The chemical problem at this site is that oily and aromatic side chains lie among charged ones, on both helices and loops. A binder has to cover the oily patches without burying a charge that has no partner. Our target is an HNH endonuclease 5 domain-containing protein from Sphingobacteriaceae, and our binder is a 79-residue minibinder.

Target sequence: MPQNKLITFRIAIRKNLRTVMSFIDENYILRVDGNAVEPTKDLICMFCASKAAITKEHIIPRWIFEKETDKFFNITLNGHDQTYNKSTIPACDRCNAELLNSLEKTIQTLFSSGNMTNNSYTLENGEDVIRWLEIIDYKFHIMNISKRFLSPKNGDHIPYLKDFPLYILLPNKDYSPYQVLTEIRSVLKRISVKRKVEKINSLVIFTTSNKSRHFFHTLNDFIFLELPKYQLALFYFYKREFDTPEEAHHAAMKIINKVY

Starting binder: SLDDIMKKFKKEMKNLKPKKGEDEKKYVKRIDKIEFKFVKQALEYLKENPSEEDLKKFKEFLKKERKKIFKNIFDIFED

Every structure and outcome here is a computed prediction, and none is measured in an experiment. Each step mutates the template, our best binder so far.

## Step 1: positions 32, 66 and 69

Q: Does D32→Q/R66→H/I69→V tend to improve or spoil binding?

A: Neither, by prediction, so the template stays. On the binder's helix 2, Q32 keeps a hydrogen bond to target Q179 but loses the one to S176. On helix 3, H66 gains one to target D25, while V69 still rests against target Y178. Gain and loss may cancel.

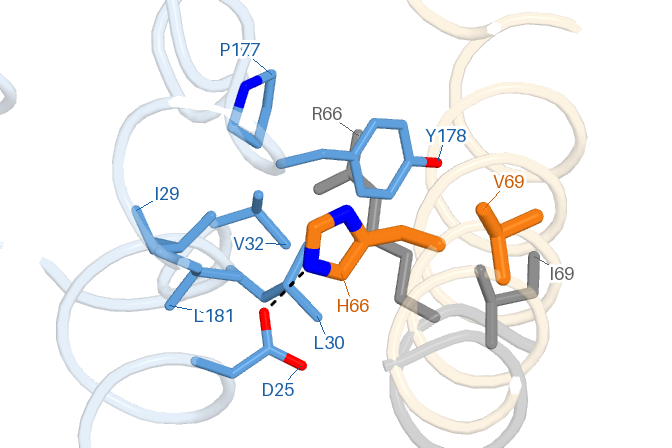
R66→H and I69→V near target D25, L30 and Y178, with old side chains gray, new ones orange and target residues blue. Throughout, dashed lines are the polar contacts of just the one model drawn; some don't hold up in repeat predictions, and the text doesn't count them.

## Step 2: positions 25 and 74

Q: Could K25→R/F74→W weaken the interaction?

A: Unlikely; it is predicted to strengthen it, and both mutations enter the template. On helix 2, K25 has no steady partner, whereas R25 forms a salt bridge with target E183 and a hydrogen bond to S186. On helix 3, the larger W74 ring gives up target L17, keeps R18 and R185, and adds M21 and S22. Either mutation could be responsible.

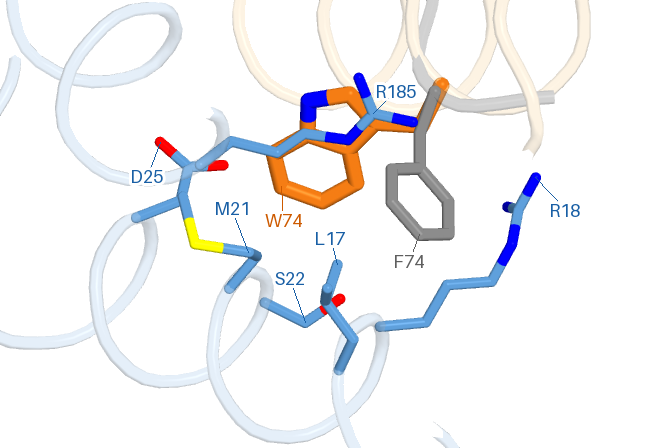
F74→W beside target R18, M21, S22 and R185.

## Step 3: positions 25 and 74

Q: Does R25→D/W74→I represent an improvement?

A: No, a predicted regression, and we keep the template. The binder's short, acidic D25 loses both polar links and only grazes target Q179. I74 still meets target R18 and R185 but no longer covers M21 and S22. Reach probably matters at both positions.

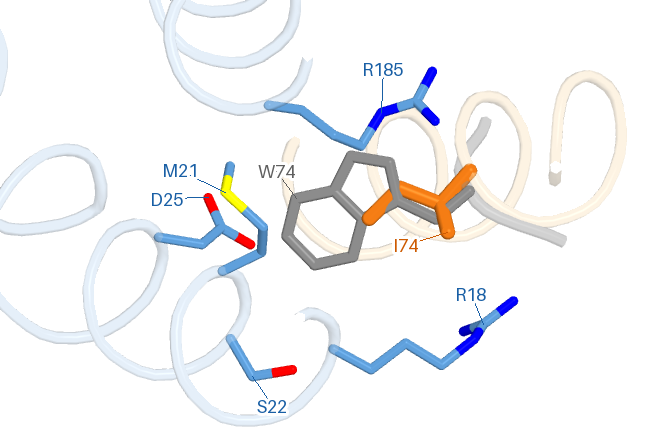
W74→I beside target R18, M21, S22 and R185.

## Step 4: positions 32, 62 and 66

Q: Which way does D32→E/L62→I/R66→H move binding?

A: Upward, by prediction, and all three carry forward. On helix 3, L62 hardly reaches target L169, while I62 settles against P165 and I168. H66 trades target P177 for L30 and a hydrogen bond to D25. E32 keeps its bond to target S176 but drops Q179. Since H66 also appears in the neutral first step, the new oily contact at 62 is a plausible contributor, though it is not isolated.

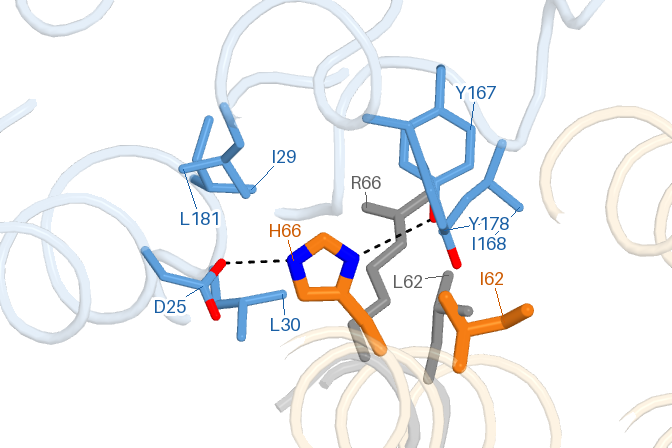
R66→H and L62→I near target D25, L30, I168 and Y178.

## Step 5: positions 24, 36 and 70

Q: Does E24→Y/F36→P/F70→D tend to help or harm binding?

A: It is predicted to harm it badly, so the template stands. Y24 loses the salt bridge to target R185. P36 leaves target P171 and may distort helix 2. F70 lies against target Y178 and L181; D70 abandons them and, despite pairing with R185, sits near the like charge of target D25.

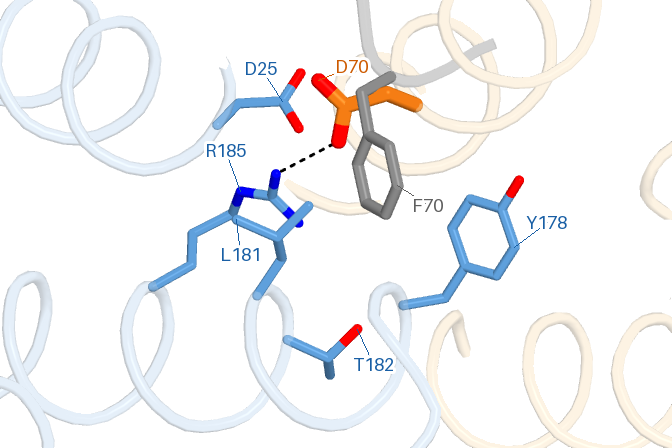
F70→D among target D25, Y178, L181 and R185.

## Step 6: positions 25, 32 and 36

Q: Could R25→L/E32→M/F36→Y weaken the interaction?

A: Yes, the prediction is weaker binding, and none is kept. L25 touches target Q179, T182 and E183 but cannot form arginine's polar bonds. M32 swaps a hydrogen bond to target S176 for contact with Y178, while Y36 stays on P171. Oily contact seems a poor substitute for these polar links.

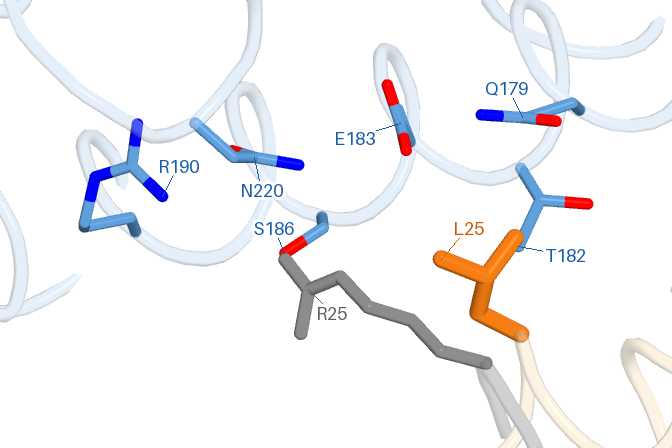
R25→L near target Q179, T182, E183 and S186.

## Step 7: positions 29, 75 and 77

Q: Is K29→R/D75→T/F77→V an improvement?

A: No, a large predicted regression, so the template is unchanged. Position 29 has little contact before or after. T75 loses the salt bridge to target R18. In the binder's terminal loop, V77 touches target R185 but loses F77's backbone hydrogen bonds to R185 and K189. This end of the binder probably loses its anchoring.

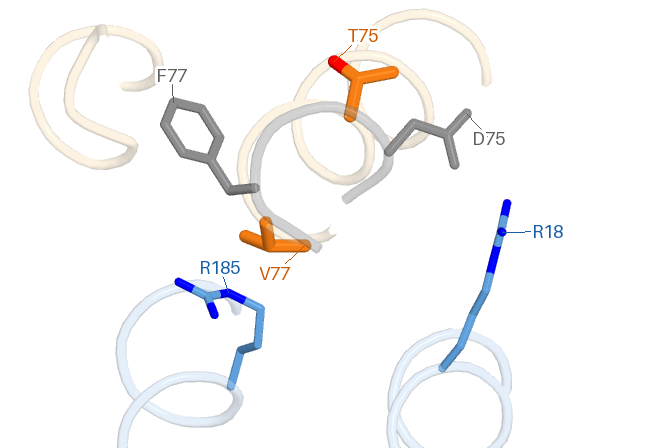
F77→V and D75→T near target R18 and R185.

## Step 8: position 35

Q: In which direction does E35→Y shift binding?

A: Upward, in the model, and Y35 joins the template. On helix 2, glutamate hydrogen-bonds to target Y167 and Y178. Tyrosine instead bonds to the backbone of target I168 and lies against I168 and Y178. This lone mutation earns the credit, probably because its ring covers oily surface while its hydroxyl finds a partner.

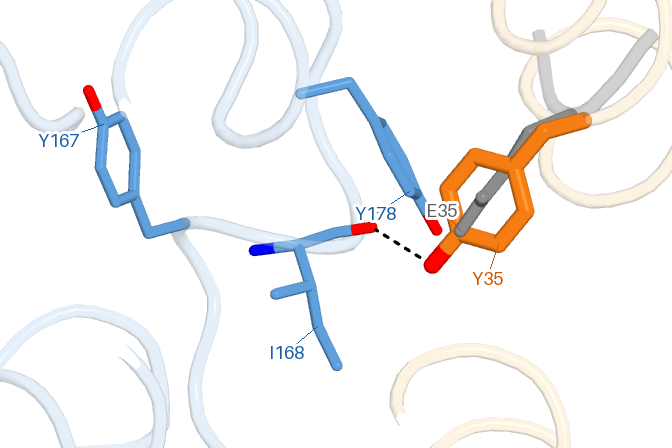
E35→Y beside target Y167, I168 and Y178.

## Step 9: positions 24 and 35

Q: Does E24→H/Y35→N tend to improve or spoil binding?

A: It is predicted to spoil it severely, and we discard both. H24 loses glutamate's hold on target T182 and R185. N35 is polar but apparently too short, losing the backbone bond and scarcely reaching target I168 and Y178.

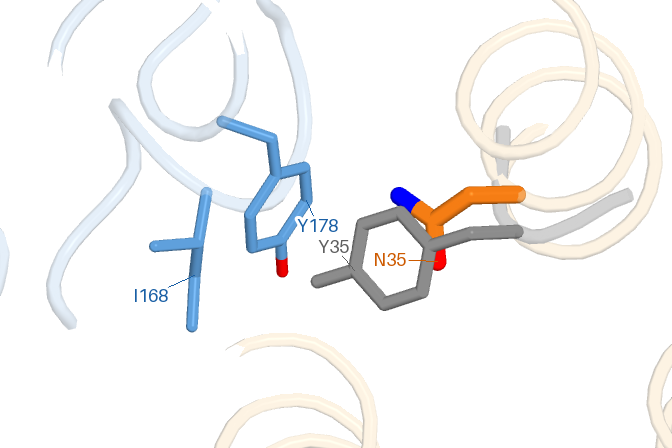
Y35→N beside target I168 and Y178.

## Step 10: positions 36, 55 and 63

Q: Could F36→Y/L55→I/K63→R weaken the interaction?

A: Unlikely; predicted binding stays similar, and the template remains. Y36 keeps target P171 and S176 but loses L169. On helix 3, I55 keeps target Y160 but loses L161, and R63 lies on F164 and P165 just as lysine does. These conservative swaps leave most contacts intact.

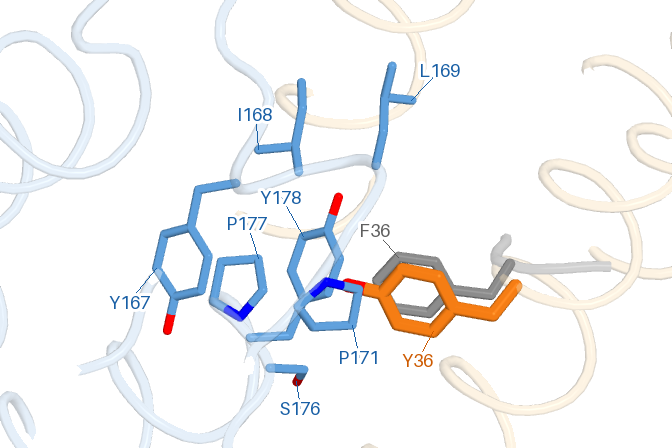
F36→Y near target L169, P171, S176 and Y178.

## Step 11: position 77

Q: Does F77→Y represent an improvement?

A: No, a steep predicted regression, so F77 stays. With one added hydroxyl, the residue loses its backbone hydrogen bonds to target R185 and K189 and only brushes R185. The side chain may position the loop, although the contacts do not show why the hydroxyl disturbs it.

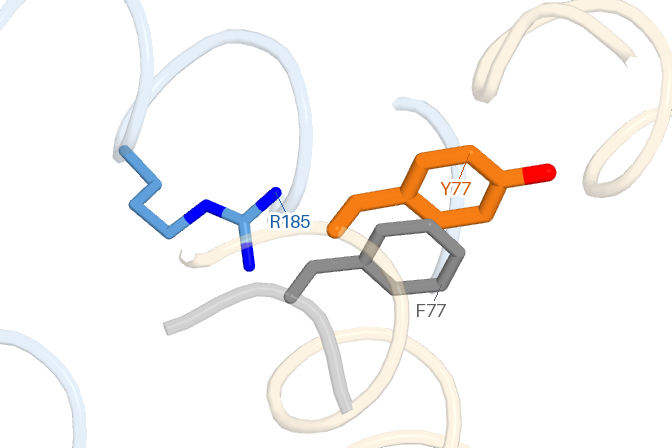
F77→Y beside target R185.

## Step 12: positions 36, 47 and 63

Q: Which way does F36→Y/K47→E/K63→R move binding?

A: Upward, by prediction, and the template takes all three. Y36 trades target L169 for Y178, which binder I31 and E32 now also touch. R63 keeps target F164 and P165, and position 47 on helix 2 only skims Y160 with either charge. Compared with step 10, this variant retains L55 and adds E47; the contacts cannot settle which difference matters.

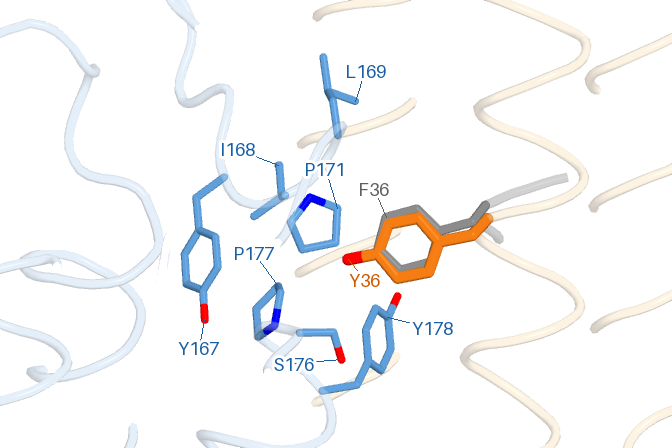
F36→Y near target P171, S176 and Y178.

## Step 13: positions 25, 31 and 55

Q: Does R25→W/I31→Y/L55→R tend to help or harm binding?

A: It is expected to harm it, so the template holds. W25 reaches target Y175, Q179, L219 and N220 but forfeits the bonds to E183 and S186. Y31 stays on target Y178, and R55 loses L161. Broader contact apparently fails to repay those losses.

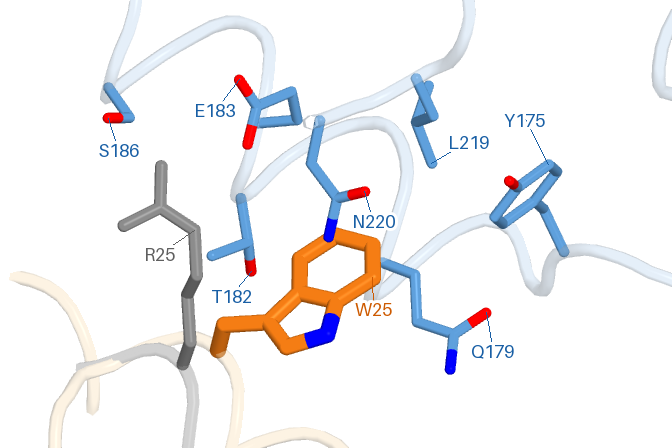
R25→W near target Y175, Q179, E183, S186, L219 and N220.

## Step 14: positions 24 and 78

Q: Could E24→R/E78→A weaken the interaction?

A: Yes, the model suggests so, and neither is kept. R24 still touches target T182, but the salt bridge with R185 becomes a meeting of two positive charges. Loop position 78 has little contact either way, so the reversal at 24 is the likelier cause.

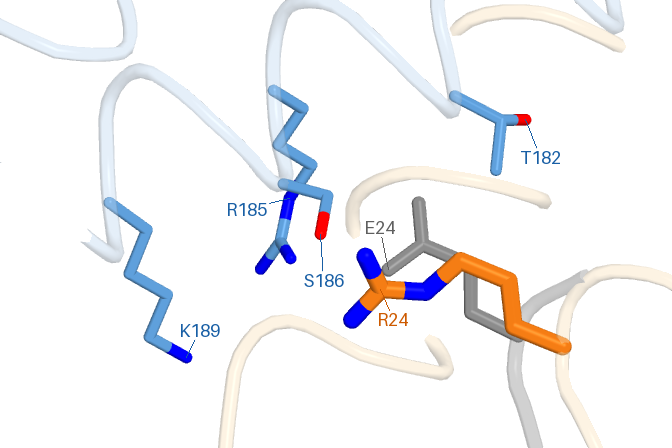
E24→R near target T182 and R185.

## Step 15: position 66

Q: Is H66→K an improvement?

A: No, a large predicted regression, and H66 remains. Histidine hydrogen-bonds to target D25 and nestles against D25 and L30. Lysine gains a salt bridge to that aspartate but leaves L30 for I168 and Y178, while binder I31, I62 and R63 each lose a contact. The compact ring's fit seems to matter more than charge pairing.

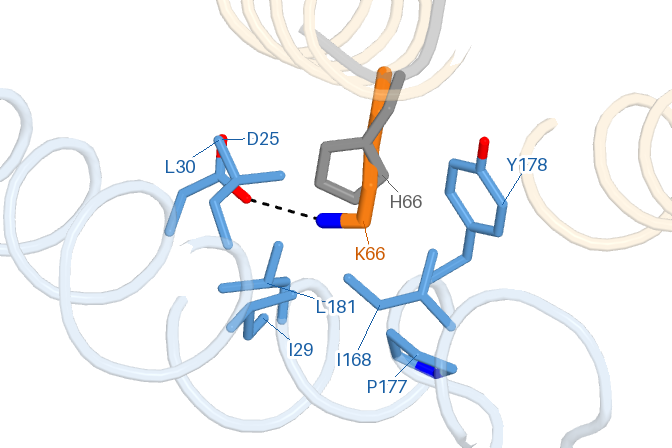
H66→K among target D25, L30, I168 and Y178.

## Step 16: positions 59, 63 and 74

Q: In which direction does K59→Y/R63→L/W74→I shift binding?

A: Sharply downward, by prediction, so we keep the template. Y59 retains target F164 but loses L161. L63 leaves target F164 and P165 and only grazes L30. I74 again uncovers target M21 and S22. Helix 3 loses contact at several points, and we cannot single one out.

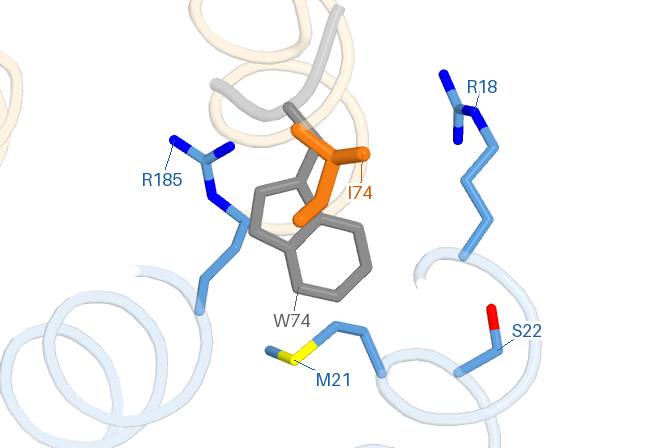
W74→I beside target R18, M21, S22 and R185.

## What the target asks of a binder

The best design comes from step 12. It has a confidently modelled interface and is predicted to bind far better than the start, carrying K25→R/D32→E/E35→Y/F36→Y/K47→E/L62→I/K63→R/R66→H/F74→W.

Final binder: SLDDIMKKFKKEMKNLKPKKGEDERKYVKRIEKIYYKFVKQALEYLEENPSEEDLKKFKEFIRKEHKKIFKNIWDIFED

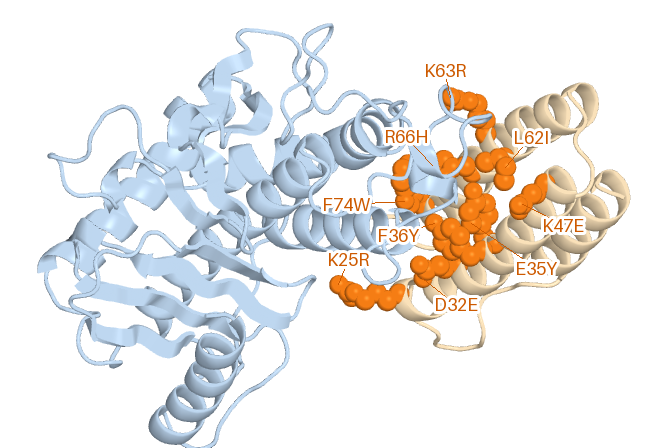
The final complex, with the target pale blue, the binder pale orange and side chains that differ from the start as orange spheres.

The predictions favor oily and aromatic side chains around target Y178, supplied by binder V28, I31, Y35, Y36, I69 and F70. Binder L55, F58, I62 and the long stems of K59 and R63 cover the target's stretch from Y160 to L169, and a broad tryptophan at 74 spans target R18, M21, S22 and R185.

Around this, they favor matched polar partners: binder E24 for target R185, R25 for E183 and S186, E32 for S176 and Q179, and D75 for R18. Single mutations give the clearest evidence, supporting tyrosine at 35, histidine at 66 and phenylalanine at 77.

The predictions argue against lysine at 66 and tyrosine at 77. Less directly, because these mutations come in groups, they discourage proline in helix 2, an acid at 70, smaller side chains at 35 or 74, and giving up the charge pairs at 24, 25 and 75.